Engineer: The target is a FeS cluster biogenesis domain-containing protein from Paenibacillus: MKIQVTPLAEKRLKERLGSQPGTFKLFYDTVDCGCDGINVLLILDKPDTGDLHVDAGDLPVVVGNQHEIFYEEQLKLDADANTSTFKLSSDSQLYGQNILVRDTRGLQEFESAPASACEVRTRS

The starting minibinder is: GPSGPPLAIIEISREDFEYMLKNPEDPNIRRIIDSILFLARHFFIIELEKKGSRVRFYFYPKSPSIRKKGRPILERLGKLIRKYFRVRVRIQQ

Analyst: All structures and binding effects here are model predictions, and experiments might show something different.

Engineer: The first round is L39F+I66T. Binder Leu39 rests against target Ile69 and Phe70, while binder Ile66 grazes target Gly34. Could the pair boost affinity?

Analyst: No, predicted binding falls, so the starting design remains the baseline. The variant has no reliable bound structure. Phenylalanine may crowd a hydrophobic patch that fits leucine, but either mutation could be responsible.

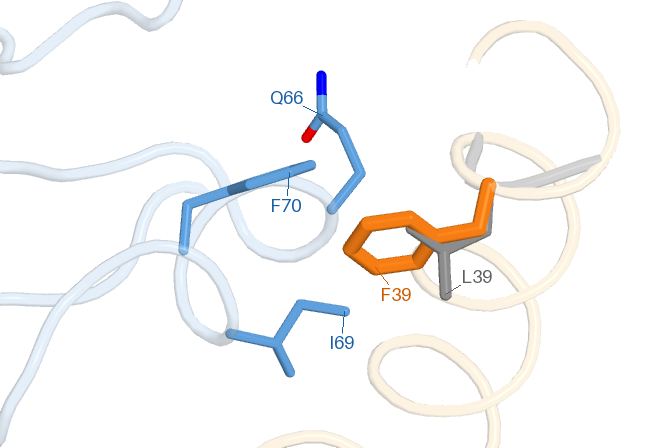
L39F is overlaid on the earlier pose, with the old side chain gray, the new one orange and target Gln66, Ile69 and Phe70 blue. These views use one predicted model apiece and draw its polar contacts as dashes; a bond that most other predictions lack is treated as absent in the text.

Engineer: Binder Phe43 touches target Tyr28 and Phe70. Binder Ile46 touches target Val120 and pairs backbones with Arg121. Give me a call on F43L+I46V: keep, cut, or indifferent?

Analyst: Keep; predicted binding improves, making this the baseline. Both smaller residues retain those contacts. Binder Leu37 gains target Ala115, while binder Arg31 leaves target Leu52. Less bulk may let the binder settle better, though this round cannot separate the mutations.

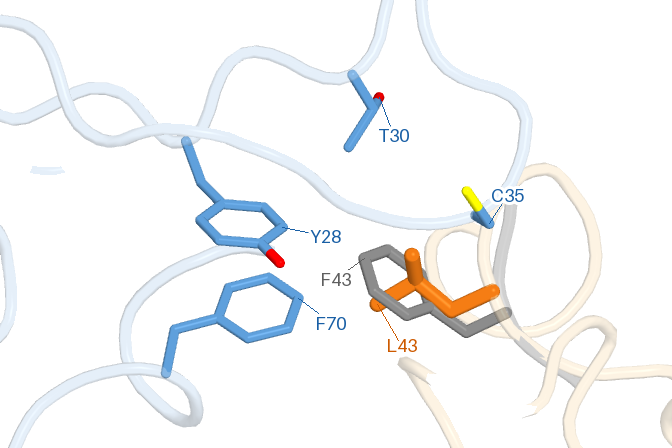
F43L is shown with target Tyr28, Thr30, Cys35 and Phe70.

Engineer: Binder Glu49 lies against target Arg123, and binder Ile73 against target Ile69 and Phe70. How does E49Q+I73L stack up against the baseline?

Analyst: Behind it in predicted binding, so both are dropped. Gln49 makes no lasting contact, Leu73 reaches only Phe70, and binder Tyr58 loses its hydrogen bond to Arg123. Removing a negative charge beside arginine could hurt, as could thinner hydrophobic packing.

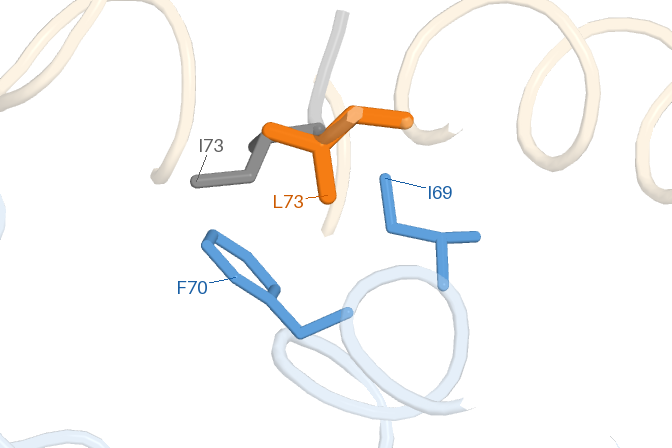
I73L is shown with target Ile69 and Phe70.

Engineer: Binder Leu48 pairs backbones with target Arg121 and Arg123, while binder Tyr84 has no consistent target contact. With L48V+Y84H, is binding tightened or loosened?

Analyst: Seemingly neither in the predictions, so the baseline stands. Val48 keeps the pairing and adds contact with target Val120, His84 stays uninvolved, and binder Tyr58 loses its Arg123 bond. Valine suits strands, which may explain the tolerance.

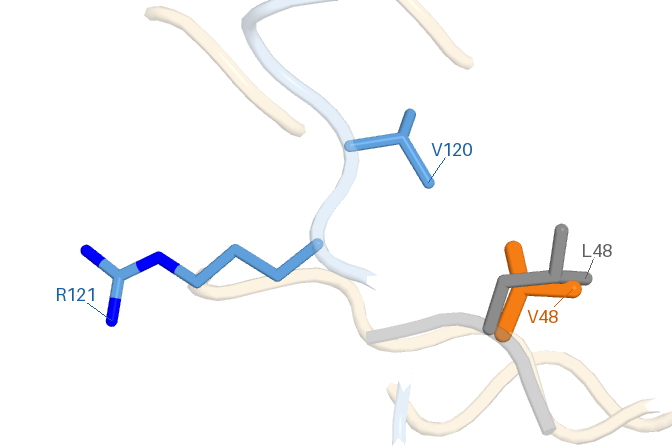
L48V is shown with target Val120 and Arg121.

Engineer: Binder Asp34 hydrogen-bonds to target Asn65 and touches Gln66, while binder Leu37 meets target Ala115 and Ser116. Would you expect D34L+L37F to bind less well than the baseline?

Analyst: Yes, far weaker binding is expected, and the pair is discarded. No dependable pose emerges. Leucine cannot supply aspartate's hydrogen bond, and phenylalanine may be too large, but their shares are unknown.

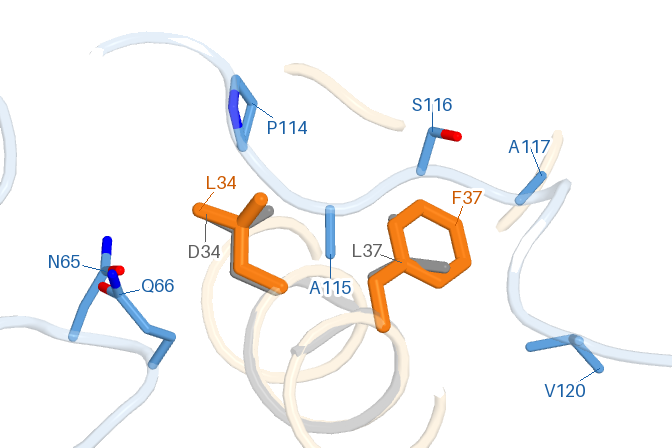
D34L+L37F is shown with target Asn65, Gln66, Ala115 and Ser116.

Engineer: Ser35, in the binder's second helix, hydrogen-bonds to the backbone of target Asn65. Does S35F tend to improve or spoil binding?

Analyst: It spoils predicted binding badly, so serine stays. The binder can no longer be placed with confidence. The helix probably runs too close to the target here to admit a ring.

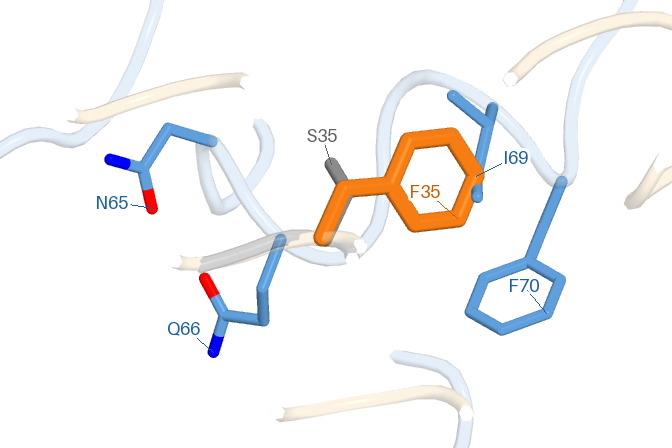
S35F is overlaid on the earlier pose beside target Asn65, Gln66, Ile69 and Phe70.

Engineer: Back to binder Leu48 and its backbone bonds to target Arg121 and Arg123. Could L48V alone boost affinity?

Analyst: No, predicted binding stays about level, and leucine is retained. Valine again preserves the pairing and touches target Val120, while binder Tyr58 loses its bond to target Arg123 and binder Leu80 leaves target Glu68. This suggests Y84H mattered little, and that the lost Tyr58 bond alone does not explain the E49Q+I73L result.

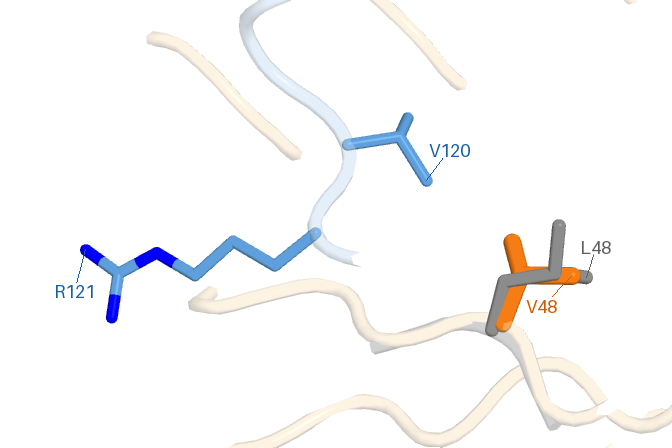
L48V is shown beside target Val120 and Arg121.

Engineer: Binder Arg31 forms a salt bridge with target Glu68, while Arg54, in the binder's third strand, has no regular target partner. Keep, cut, or indifferent on R31Q+R54I?

Analyst: Keep; modelled binding improves, and this becomes the baseline. Gln31 hydrogen-bonds to target Glu68 and the backbone of Asn65, also nestling against Asn65. Binder Ser35 loses its own bond to that backbone, and binder Leu80 leaves Glu68. Glutamine's amide may suit this polar spot by linking two partners. Ile54 makes no stable contact, but could help by favoring the strand.

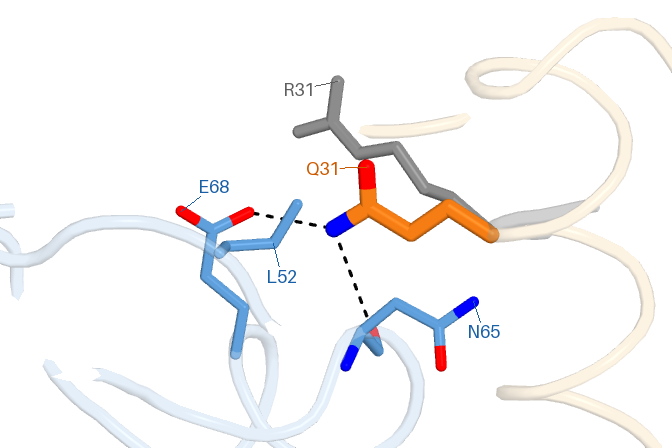
R31Q is shown with target Leu52, Asn65 and Glu68.

Engineer: Binder Arg76 hydrogen-bonds to the backbone of target Ile69, Phe70 and Tyr71, and binder Leu48 still pairs with target Arg121 and Arg123. How does L48S+R76L compare with the baseline?

Analyst: Far behind in predicted binding, so neither is kept. There is no trustworthy pose to inspect. Leucine's side chain cannot donate arginine's hydrogen bonds, and serine may weaken the binder's strand; either could account for the drop.

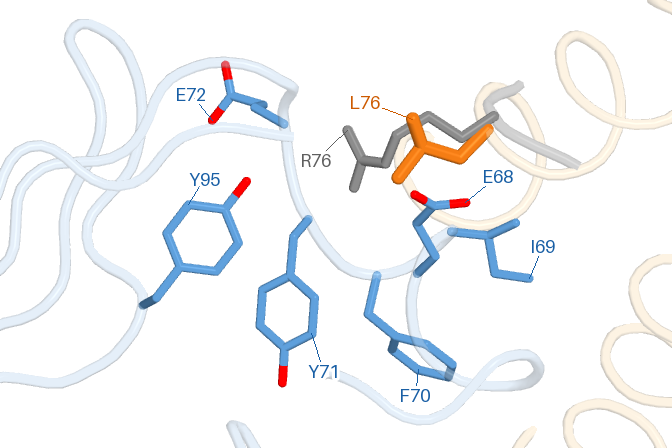
R76L is overlaid on the earlier pose near target Ile69, Phe70 and Tyr71.

Engineer: R41N+R76W changes that same backbone-binding Arg76, along with binder Arg41, which bonds to the backbone of target Ala113 and touches Glu119. Is binding tightened or loosened?

Analyst: Greatly loosened, by the look of the prediction, so the baseline holds. The bound arrangement is uncertain. Asparagine may be too short to reach, and tryptophan is unlikely to reproduce arginine's spread of hydrogen bonds.

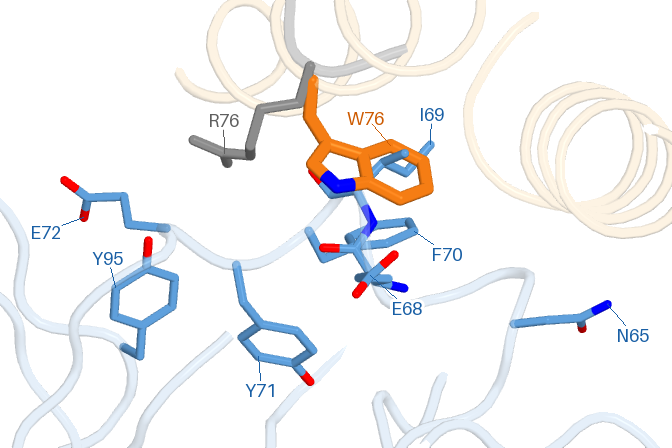
R76W is overlaid on the earlier pose near target Ile69, Phe70, Tyr71 and Tyr95.

Engineer: Binder Val46 touches target Val120 and pairs with the Arg121 backbone. Would you anticipate weaker binding from the reversal V46I?

Analyst: No, comparable binding is predicted, and valine stays. Isoleucine makes the same contacts, while binder Asp34 gains packing against target Asn65 and binder Leu43 loses target Tyr28. Since either residue serves at 46, F43L probably drove the second round's gain.

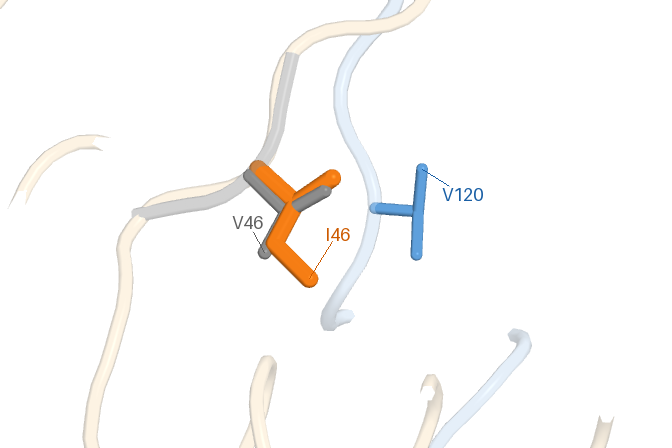
V46I is shown with target Val120.

Engineer: Glu49, in the binder's second strand, leans on target Arg123. Does E49G improve or spoil binding?

Analyst: It is predicted to spoil it severely and is rejected. No convincing complex forms in the model. Glycine removes the acidic side chain beside Arg123 and may loosen the strand. The earlier setback involving glutamine also fits a preference for glutamate, though that variant carried another mutation.

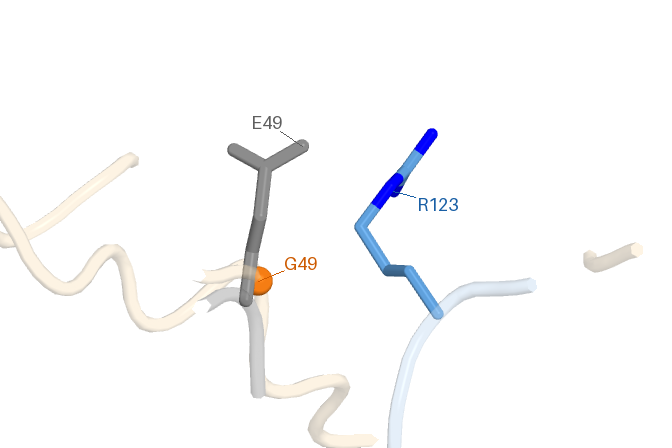
E49G is shown with target Arg123.

Engineer: Ile66, in the binder's third helix, now sits against target Asp36. Could I66M boost affinity?

Analyst: Yes, it boosts predicted binding and joins the baseline. Met66 touches the same Asp36, so the contacts do not explain the gain. A flexible, unbranched side chain may simply fit more easily.

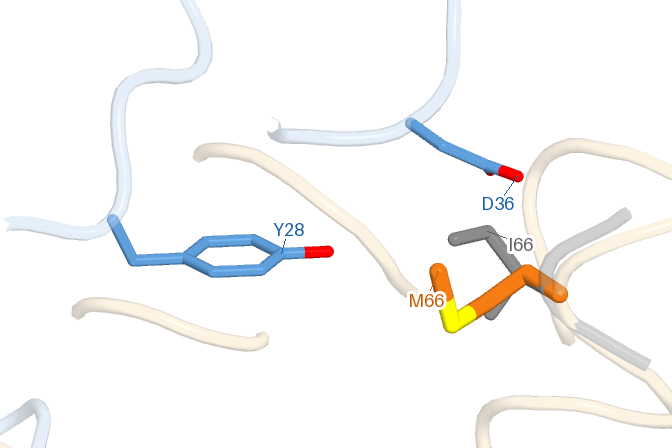
I66M is shown with target Tyr28 and Asp36.

Engineer: Binder Leu39 covers target Ile69 and Phe70. Binder Arg41 bonds to the backbone of target Ala113 and touches Ala115 and Glu119. What is your call on L39V+R41P?

Analyst: Cut; computed binding worsens sharply, with no well-defined pose. Proline removes arginine's side-chain bond and probably disturbs the helix, while valine may fall short of the hydrophobic patch. Neither effect is isolated.

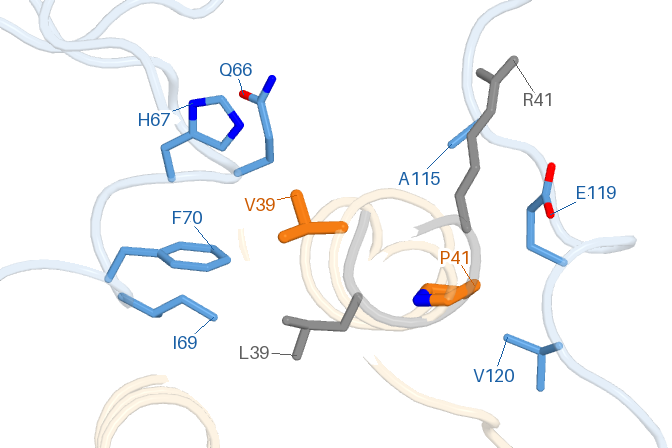
L39V+R41P is overlaid on the earlier pose with target Ile69, Phe70, Ala115 and Glu119.

Engineer: Binder Ala40 touches target Glu119, while binder Arg76 bonds to the backbone of target Ile69 and Phe70 and lies against Tyr71. How does A40F+R76H stack up?

Analyst: Far behind the baseline in predicted binding, so both are dropped. Its contacts cannot be read reliably. Phenylalanine may overfill alanine's space, and histidine lacks arginine's reach.

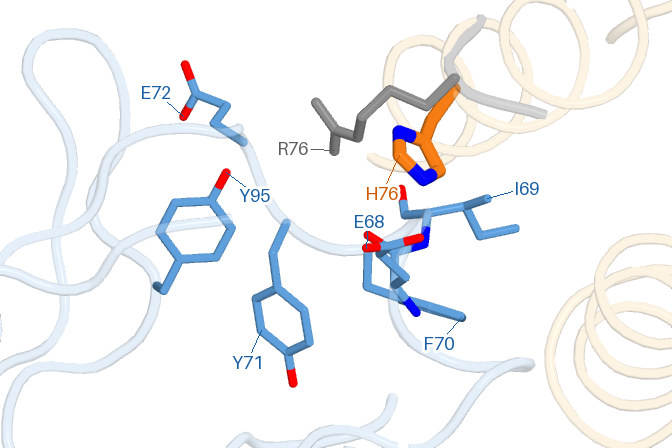
R76H is overlaid on the earlier pose beside target Ile69, Phe70 and Tyr71.

Engineer: Binder Ser35 now only brushes target Asn65, Gln66 and Ile69, and binder Ala40 still meets target Glu119. With S35M+A40L, is binding tightened or loosened?

Analyst: Much loosened in the prediction, leaving the baseline unchanged. No credible pose appears. As with S35F and A40F, larger side chains may hold the helix away from the target, although position 40 is never changed alone.

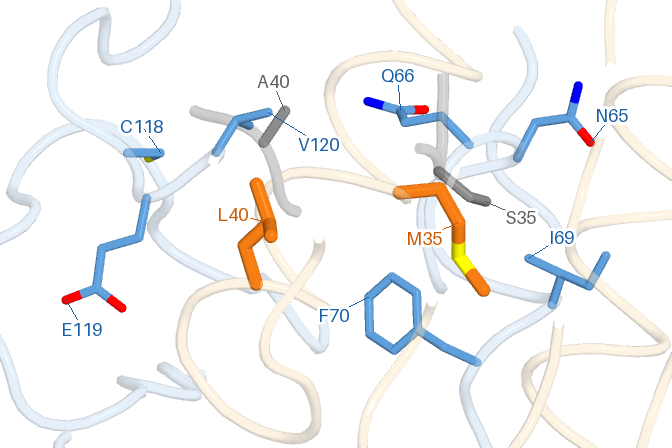
S35M+A40L is shown with target Asn65, Gln66, Ile69 and Glu119.

Engineer: Which design is best overall?

Analyst: The one carrying R31Q+F43L+I46V+R54I+I66M. It is predicted to bind far better than the start, with a confidently modelled interface: GPSGPPLAIIEISREDFEYMLKNPEDPNIRQIIDSILFLARHLFIVELEKKGSIVRFYFYPKSPSMRKKGRPILERLGKLIRKYFRVRVRIQQ

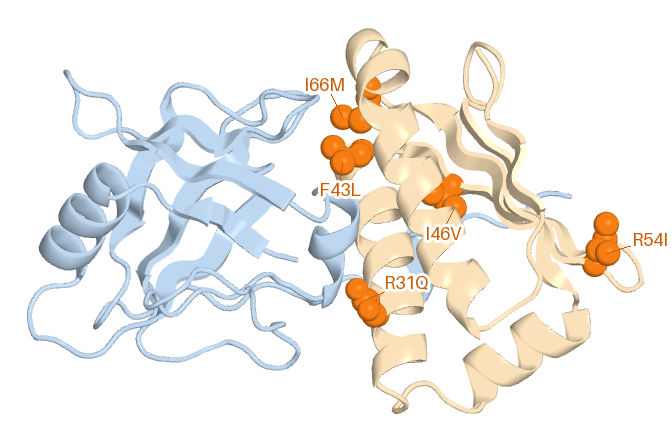
The final complex shows the target in pale blue, the binder in pale orange and side chains that differ from the start as orange spheres.

Engineer: What does this target want from a binder?

Analyst: The predictions favor hydrophobic cover over target Tyr28, Ile69 and Phe70, supplied by binder Phe38, Leu39, Leu43 and Ile73, with leucine apparently preferable to phenylalanine at 43. Around that patch, binder Gln31 and Asp34 hydrogen-bond to target Asn65, binder Arg41 and Arg76 reach the target's backbone, and binder Met66 fits beside target Asp36.

They also favor a binder strand paired with target Arg121 and Arg123. It accepts valine or isoleucine at 46 and leucine or valine at 48, while its acidic Glu47 and Glu49 meet Arg123.

The clearest things to avoid in the binder are a bulky ring at 35 and glycine at 49. Paired mutations also argue, less directly, against enlarging Ala40, reshaping Leu39, or replacing Asp34, Arg41 or Arg76.